The target is a type II toxin-antitoxin system RelE/ParE family toxin from Verrucomicrobiota.

Target sequence: MAKKLVISEEAESDLEDIWDYIAMDSPLKADRFIDQLFRKCLDLSELDGVGRQRNELYQGLLSLPHKKFVIFFTREKSKVNIVRILRGSRDLDPLFEDG

Starting nanobody, numbered sequentially along the chain: QVQLQESGGGLVQPGGSLRLSCAASGSTFNIFRMGWYRQVPGKERELVATIGSTGSTFFADSARGRFTISRGNAKNTVYLQMNNLKPEDTAVYYCWSRQLRDGVISTWGQGTQVTVSS

Predicted starting complex, target first:
């Protein structure tokens, strides 16, 4: 059974920021890129064992690259949580130190 | 699964105002973005304005400064306030939404006519 896909409020905001940035050039390109990112997220909910372990950032965190971005997620028995979707070159430590 | 219902179109004189409303119903979970496109006969639909789930807005150049877009309290209704209307704003206005669920789903309303004429 495929796991439930959950997109966090922070990841939803990340998706909006990505859409806004690309839409300055073309709303159609922005739509297409958001489609690609979401499709990747769906793949994570359907496939086990995908993702690089990123425990150095946050215990249980996984990552998967897509173009210039990295999808950060956690995987549980019944669900996949999309935590953030960030540019690959960004300083990550401040983003995962709260809580 | 989402149904969109537009309202508020009509005939208005140049310089006038109209407020378009769009209500989403049905399976409205995970609506990512809503907005408005318009179409003049013989031309492709063009973006007018959109608003995201966090309140971020986008406007085409032709609408910027004259139109505003907002969402209702439940976030399943979107409003387009159109001020200082010009004859070139005459078109069919379509509500549009995009959902993030078992795939990316775009939904269009049936359209509402806006006519700006003396």
């Amino acid at each position: 059974m495929a796991k439930k896909l959950v997109i966090s409020e922070e990841a939803e905001s990340d998706l909006e920021d990505i859409w806004d940035y690309i839409a300055m050039d073309s709303p159609l390109k922005a739509d297409r890129f958001i489609d690609q990112l979401f499709r990747k997220c769906l793949d994570l909910s359907e496939l086990d064992g995908v993702g690089r372990q990123r425990n150095e950032l946050y215990q249980g965190l996984l990552s998967l690259p897509h173009k210039k971005f990295v999808i950060f997620f956690t995987r549980e028995k019944s669900k996949v949580n999309i935590v953030r979707i960030l540019r690959g070159s960004r300083d990550l430590d401040p983003l995962f130190e709260d809580g | 699964q989402v149904q969109l219902q537009e309202s508020g179109g009509g005939l208005v004189q140049p310089g006038g105002s109209l407020r378009l409303s769009c209500a989403a119903s049905g399976s409205t979970f995970n609506i990512f973005r809503m907005g408005w496109y318009r179409q003049v006969p013989g031309k492709e639909r063009e973006l007018v304005a959109t608003i995201g789930s966090t309140g971020s807005t986008f406007f085409a150049d032709s609408a910027r400064g004259r139109f505003t877009i907002s969402r209702g309290n439940a976030k399943n209704t979107v409003y387009l306030q159109m001020n200082n209307l010009k004859p070139e704003d005459t078109a069919v206005y379509y509500c549009w939404s995009r959902q993030l669920r078992d795939g990316v789903i775009s939904t269009w309303g049936q359209g509402t006519q806006v006519t700006v004429s003396s």

All structures and outcomes here are computed predictions, untested by experiment.

The first candidate makes the substitution T54M in the binder's CDR2, where Thr54 rests against target Glu16. Predicted affinity rises. Met54 lies along target Glu12, Ser13 and Glu16, and its backbone hydrogen-bonds to Glu16, as does that of binder Ser56, although binder Val104 loses touch with target Phe38. The longer side chain probably covers more of the helix surface. This candidate becomes the template, the best design so far, on which further substitutions are made.

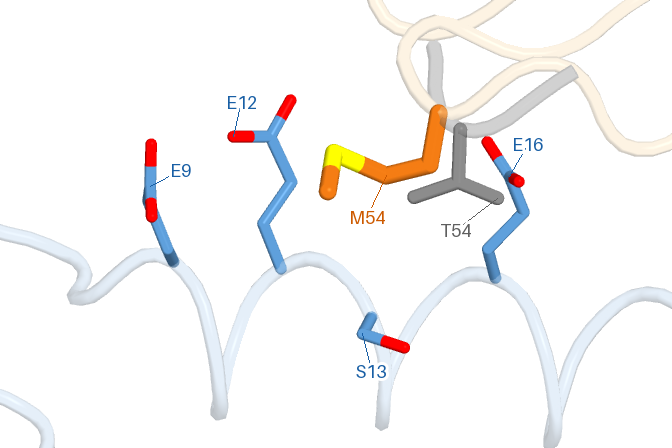
T54M beside target Glu9, Glu12, Ser13 and Glu16, with the old side chain gray, the new one orange and target residues blue. Dashes in these pictures mark polar contacts in a single prediction; the text counts only contacts that most of the models share.

F32K changes CDR1, where the Phe32 ring sits against target Leu15, Glu16, Trp19 and Ile34. Predicted binding is greatly reduced, and the template stays. No reliable bound arrangement emerges, so lysine's contacts are unknown. A charged group is probably costly to bury in this largely hydrophobic patch.

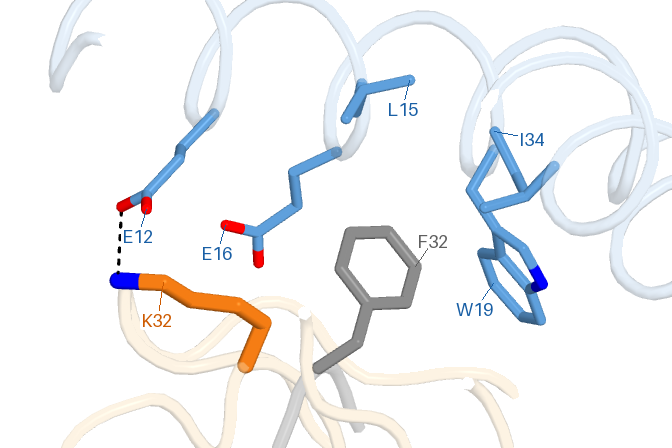
F32K with target Glu12, Leu15, Glu16, Trp19 and Ile34.

In CDR2, F58N replaces a ring that contacts target Trp19 and Ala23. This candidate is predicted to bind far more weakly and is dropped. Its placement on the target is uncertain, but a small polar amide seems a poor stand-in for a broad nonpolar surface.

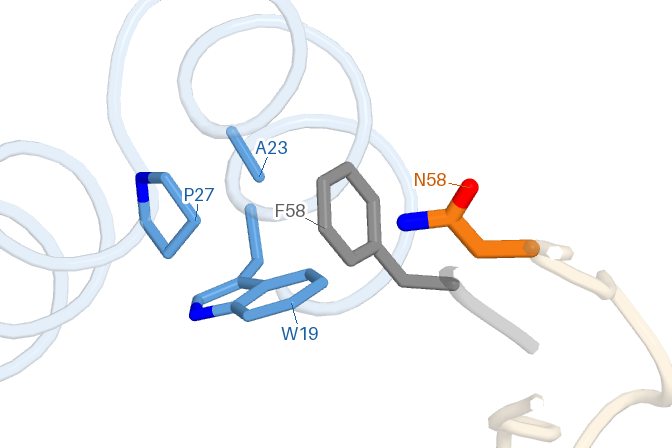
F58N near target Trp19, Ala23 and Pro27.

The next candidate pairs F32L with R98I. Binder Phe32 occupies the hydrophobic patch, while Arg98 in CDR3 forms salt bridges with target Asp31 and Asp35. The predicted effect is strongly negative, and neither substitution is kept. The complex cannot be modelled with confidence. Lost ring packing, lost charge pairing or both could be responsible.

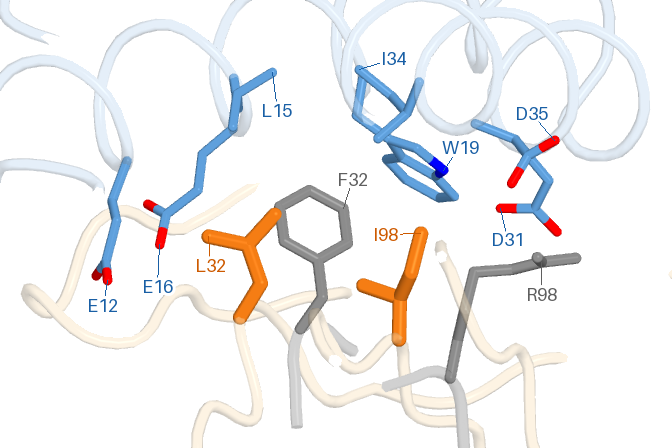
F32L and R98I with target Glu12, Leu15, Glu16, Trp19, Asp31, Ile34 and Asp35.

R98G removes the binder side chain that pairs with target Asp31 and Asp35. Predicted affinity falls sharply, so Arg98 stays. With no dependable structure to inspect, the likely explanation is the loss of the salt bridges, though glycine may also loosen the loop.

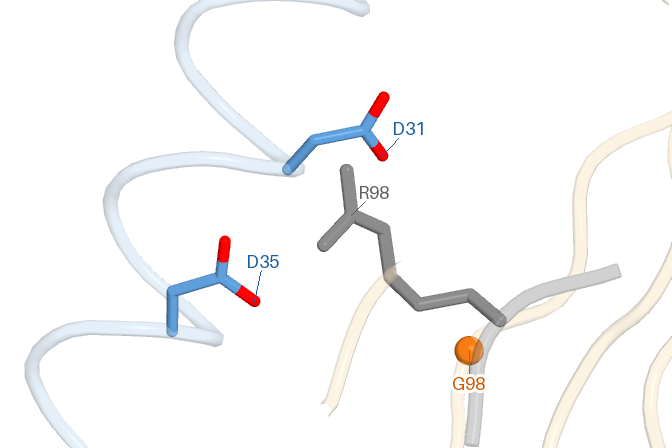
R98G opposite target Asp31 and Asp35.

F32L is now made alone, shrinking the binder side chain that touches target Leu15, Glu16, Trp19 and Ile34. It is expected to hurt binding badly and is discarded. The binder finds no convincing position. Leucine is hydrophobic too, so the site appears to need the ring's size or flat shape. Since F32L is this damaging by itself, the earlier pair says little about R98I.

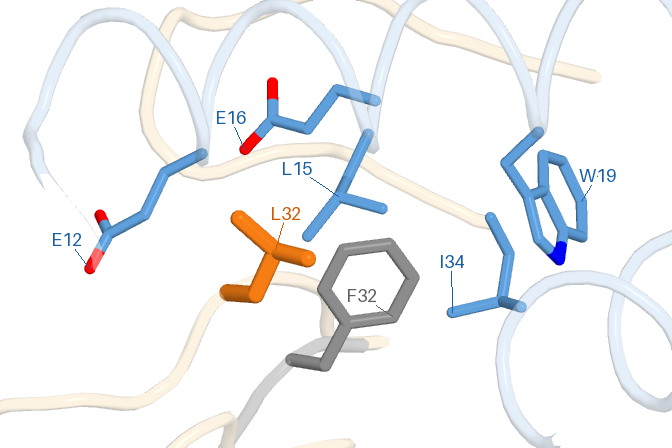
F32L among target Glu12, Leu15, Glu16, Trp19 and Ile34.

L100W enlarges a CDR3 residue that leans on target Phe38. The predicted effect is large and negative, and Leu100 is retained. No trustworthy complex results. The indole ring may simply be too bulky for the space leucine fills.

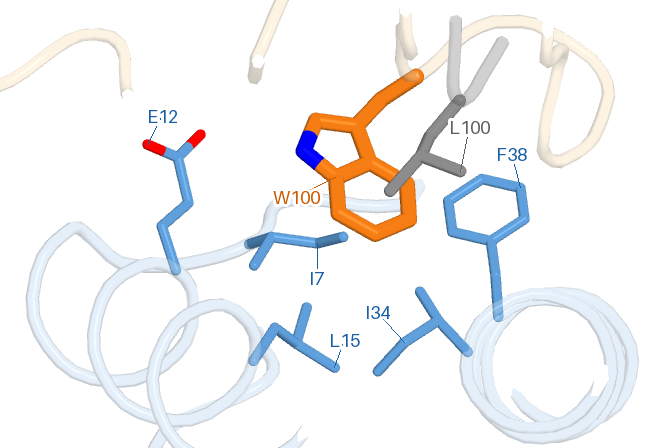
L100W near target Ile7, Glu12, Leu15, Ile34 and Phe38.

Another candidate combines F32R, at the target's hydrophobic patch, with L100I, at the contact with target Phe38. Predicted binding is much reduced, leaving the template as it was. The binding geometry is unresolved. Given the results for lysine and leucine at position 32, losing the ring could account for this, and Ile100 cannot be judged separately.

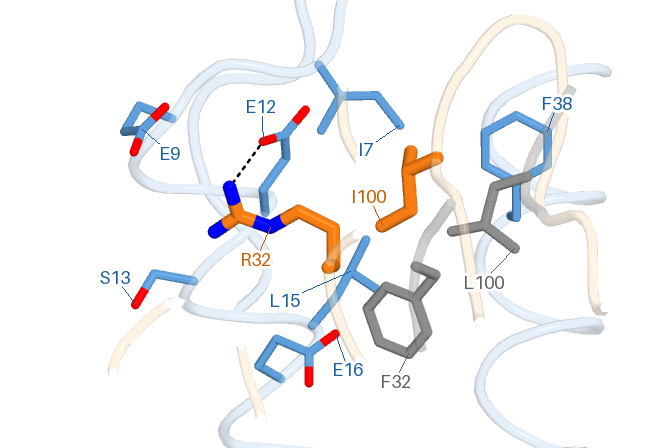
F32R and L100I with target Ile7, Glu9, Glu12, Ser13, Leu15, Glu16 and Phe38.

R33M alters CDR1, where Arg33 lies against target Trp19 and makes a salt bridge with target Asp20. Predicted affinity falls steeply, and the substitution is rejected. The model cannot place this binder reliably. Methionine offers a long chain for packing but no charge, which suggests that the pairing with Asp20 matters.

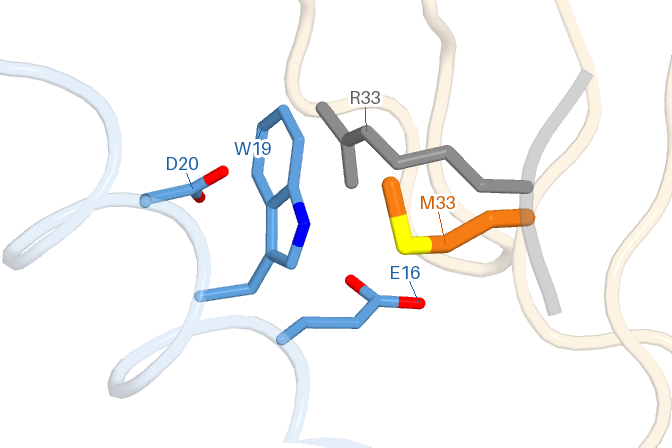
R33M beside target Glu16, Trp19 and Asp20.

In CDR2, S56N replaces a serine that hydrogen-bonds to target Asp20, touches target Glu16 and bonds to it through the backbone. The candidate is predicted to bind more weakly, so Ser56 stays. Asn56 still bonds to Asp20 but loses Glu16. Binder Ser53 and Met54 also lose their contacts with target Glu12, while binder Val104 regains target Phe38. The larger side chain probably nudges the loop out of its close fit.

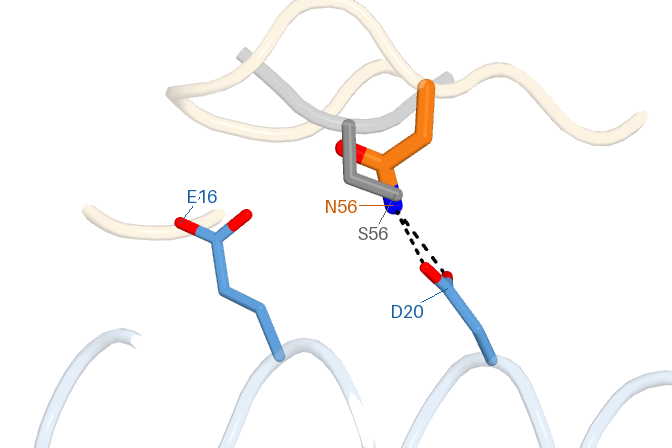
S56N with target Glu16 and Asp20.

F32P puts proline in place of the binder ring that meets target Leu15, Glu16, Trp19 and Ile34. The predicted effect is strongly negative, and Phe32 remains. No credible complex is obtained. Like the other replacements here, proline lacks the aromatic surface, and it may also distort CDR1.

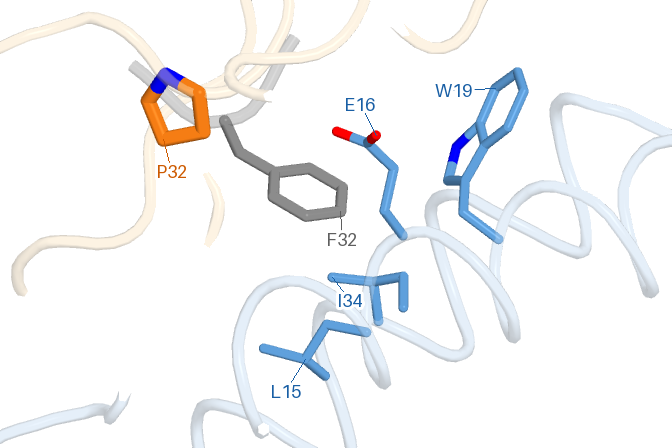
F32P laid onto the earlier design's pose, with target Leu15, Glu16, Trp19 and Ile34.

Q99E and V104H come together in CDR3. Gln99 has no consistent contact with the target, and Val104 touches target Asp35. Predicted binding is improved, and the pair enters the template. Neither new side chain contacts the target steadily, but binder Asp102 now reaches target Leu42. The loop may have shifted, though the contacts do not clearly explain the gain and neither substitution can take the credit alone.

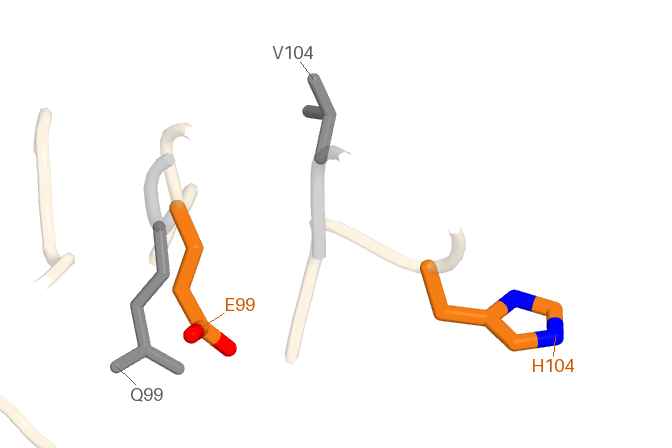
Q99E and V104H, with the old binder laid onto the new pose and no target residue close enough to draw.

H104A then trims the binder's new histidine, which has no lasting target contact. This candidate is predicted to bind more tightly and becomes the template. Ala104 only grazes target Asp35. Elsewhere, binder Phe58 gains contact with target Asp20 and binder Asp102 with target Arg39, while binder Arg98 loses its salt bridge to target Asp31. The benefit is probably indirect, with alanine letting CDR3 settle differently.

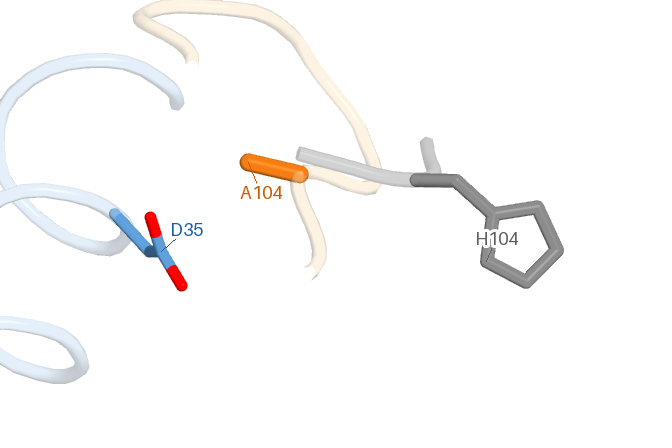
H104A next to target Asp35.

T28I and F29D change CDR1 residues that make no steady contact with the target. Predicted binding is essentially unchanged, and the pair is not carried forward. The new residues also stay clear of the target, which likely explains why such different chemistry is tolerated.

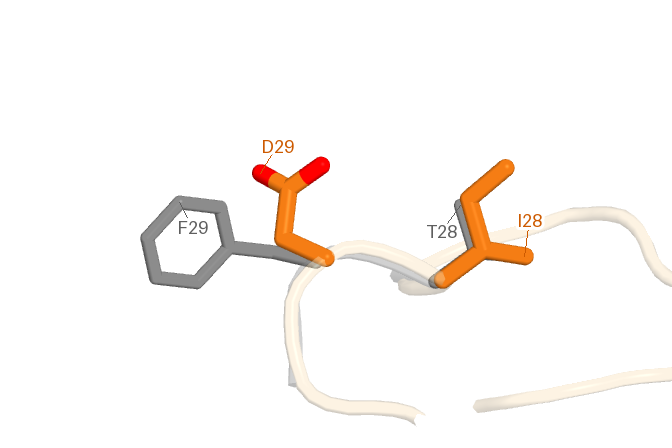
T28I and F29D, with no target residue close enough to draw.

T57I replaces a CDR2 threonine that only brushes target Asp20. The predicted effect is about neutral, so the template keeps Thr57. Isoleucine makes the same marginal contact, suggesting that the hydroxyl contributes little.

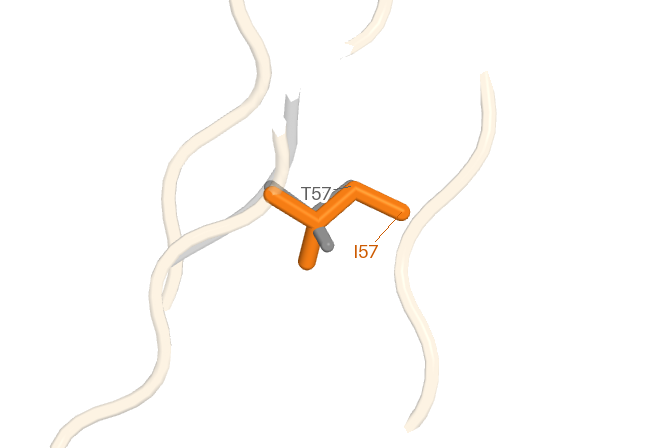
T57I, with no target residue close enough to draw.

M54L revisits CDR2, where Met54 now lies along target Glu9, Glu12, Ser13 and Glu16. Predicted affinity holds about level, and Met54 is retained. Leucine keeps those contacts and the backbone bond to Glu16, although binder Phe58 loses touch with target Asp20. A nonpolar side chain that reaches farther than threonine seems to be enough.

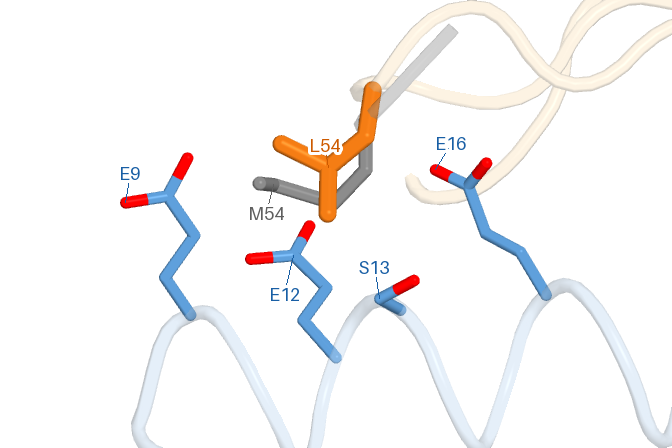
M54L along target Glu9, Glu12, Ser13 and Glu16.

The best design overall is the template that emerged from H104A. Relative to the start it carries T54M, Q99E and V104A, and it is predicted to bind far more tightly, with a confidently modelled interface.

Final sequence: QVQLQESGGGLVQPGGSLRLSCAASGSTFNIFRMGWYRQVPGKERELVATIGSMGSTFFADSARGRFTISRGNAKNTVYLQMNNLKPEDTAVYYCWSRELRDGAISTWGQGTQVTVSS

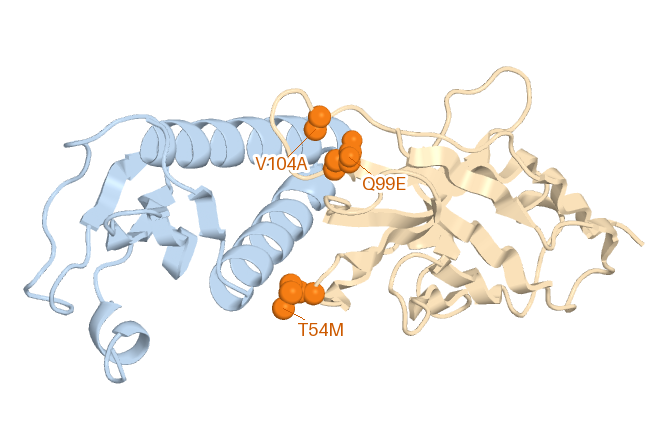
The whole final complex, with the target pale blue, the binder pale orange and side chains that differ from the start as orange spheres.

Against this target, the predictions favor hydrophobic packing on the helices, flanked by positive charges that meet acidic residues. Binder position 32 needs its phenylalanine against target Leu15, Trp19 and Ile34, and position 58 does far better with phenylalanine than asparagine against target Trp19 and Ala23. Binder Arg33 and Arg98 supply the partners for target Asp20 and Asp35. Leucine suits binder position 100, beside target Leu15 and Phe38.

In CDR2, the predictions favor methionine or leucine at position 54 and a compact serine at 56, which joins binder Ser53 and Gly55 in hydrogen-bonding to target Glu16. In CDR3, alanine is preferred to histidine at 104, and binder Asp102 pairs with target Arg39 in the final model, though it is never varied. Binder positions 28, 29 and 57 appear tolerant but offer no predicted gain with the residues tried. The changes to avoid are removing either aromatic ring, taking the charge from either arginine, and adding bulk at 56 or 100.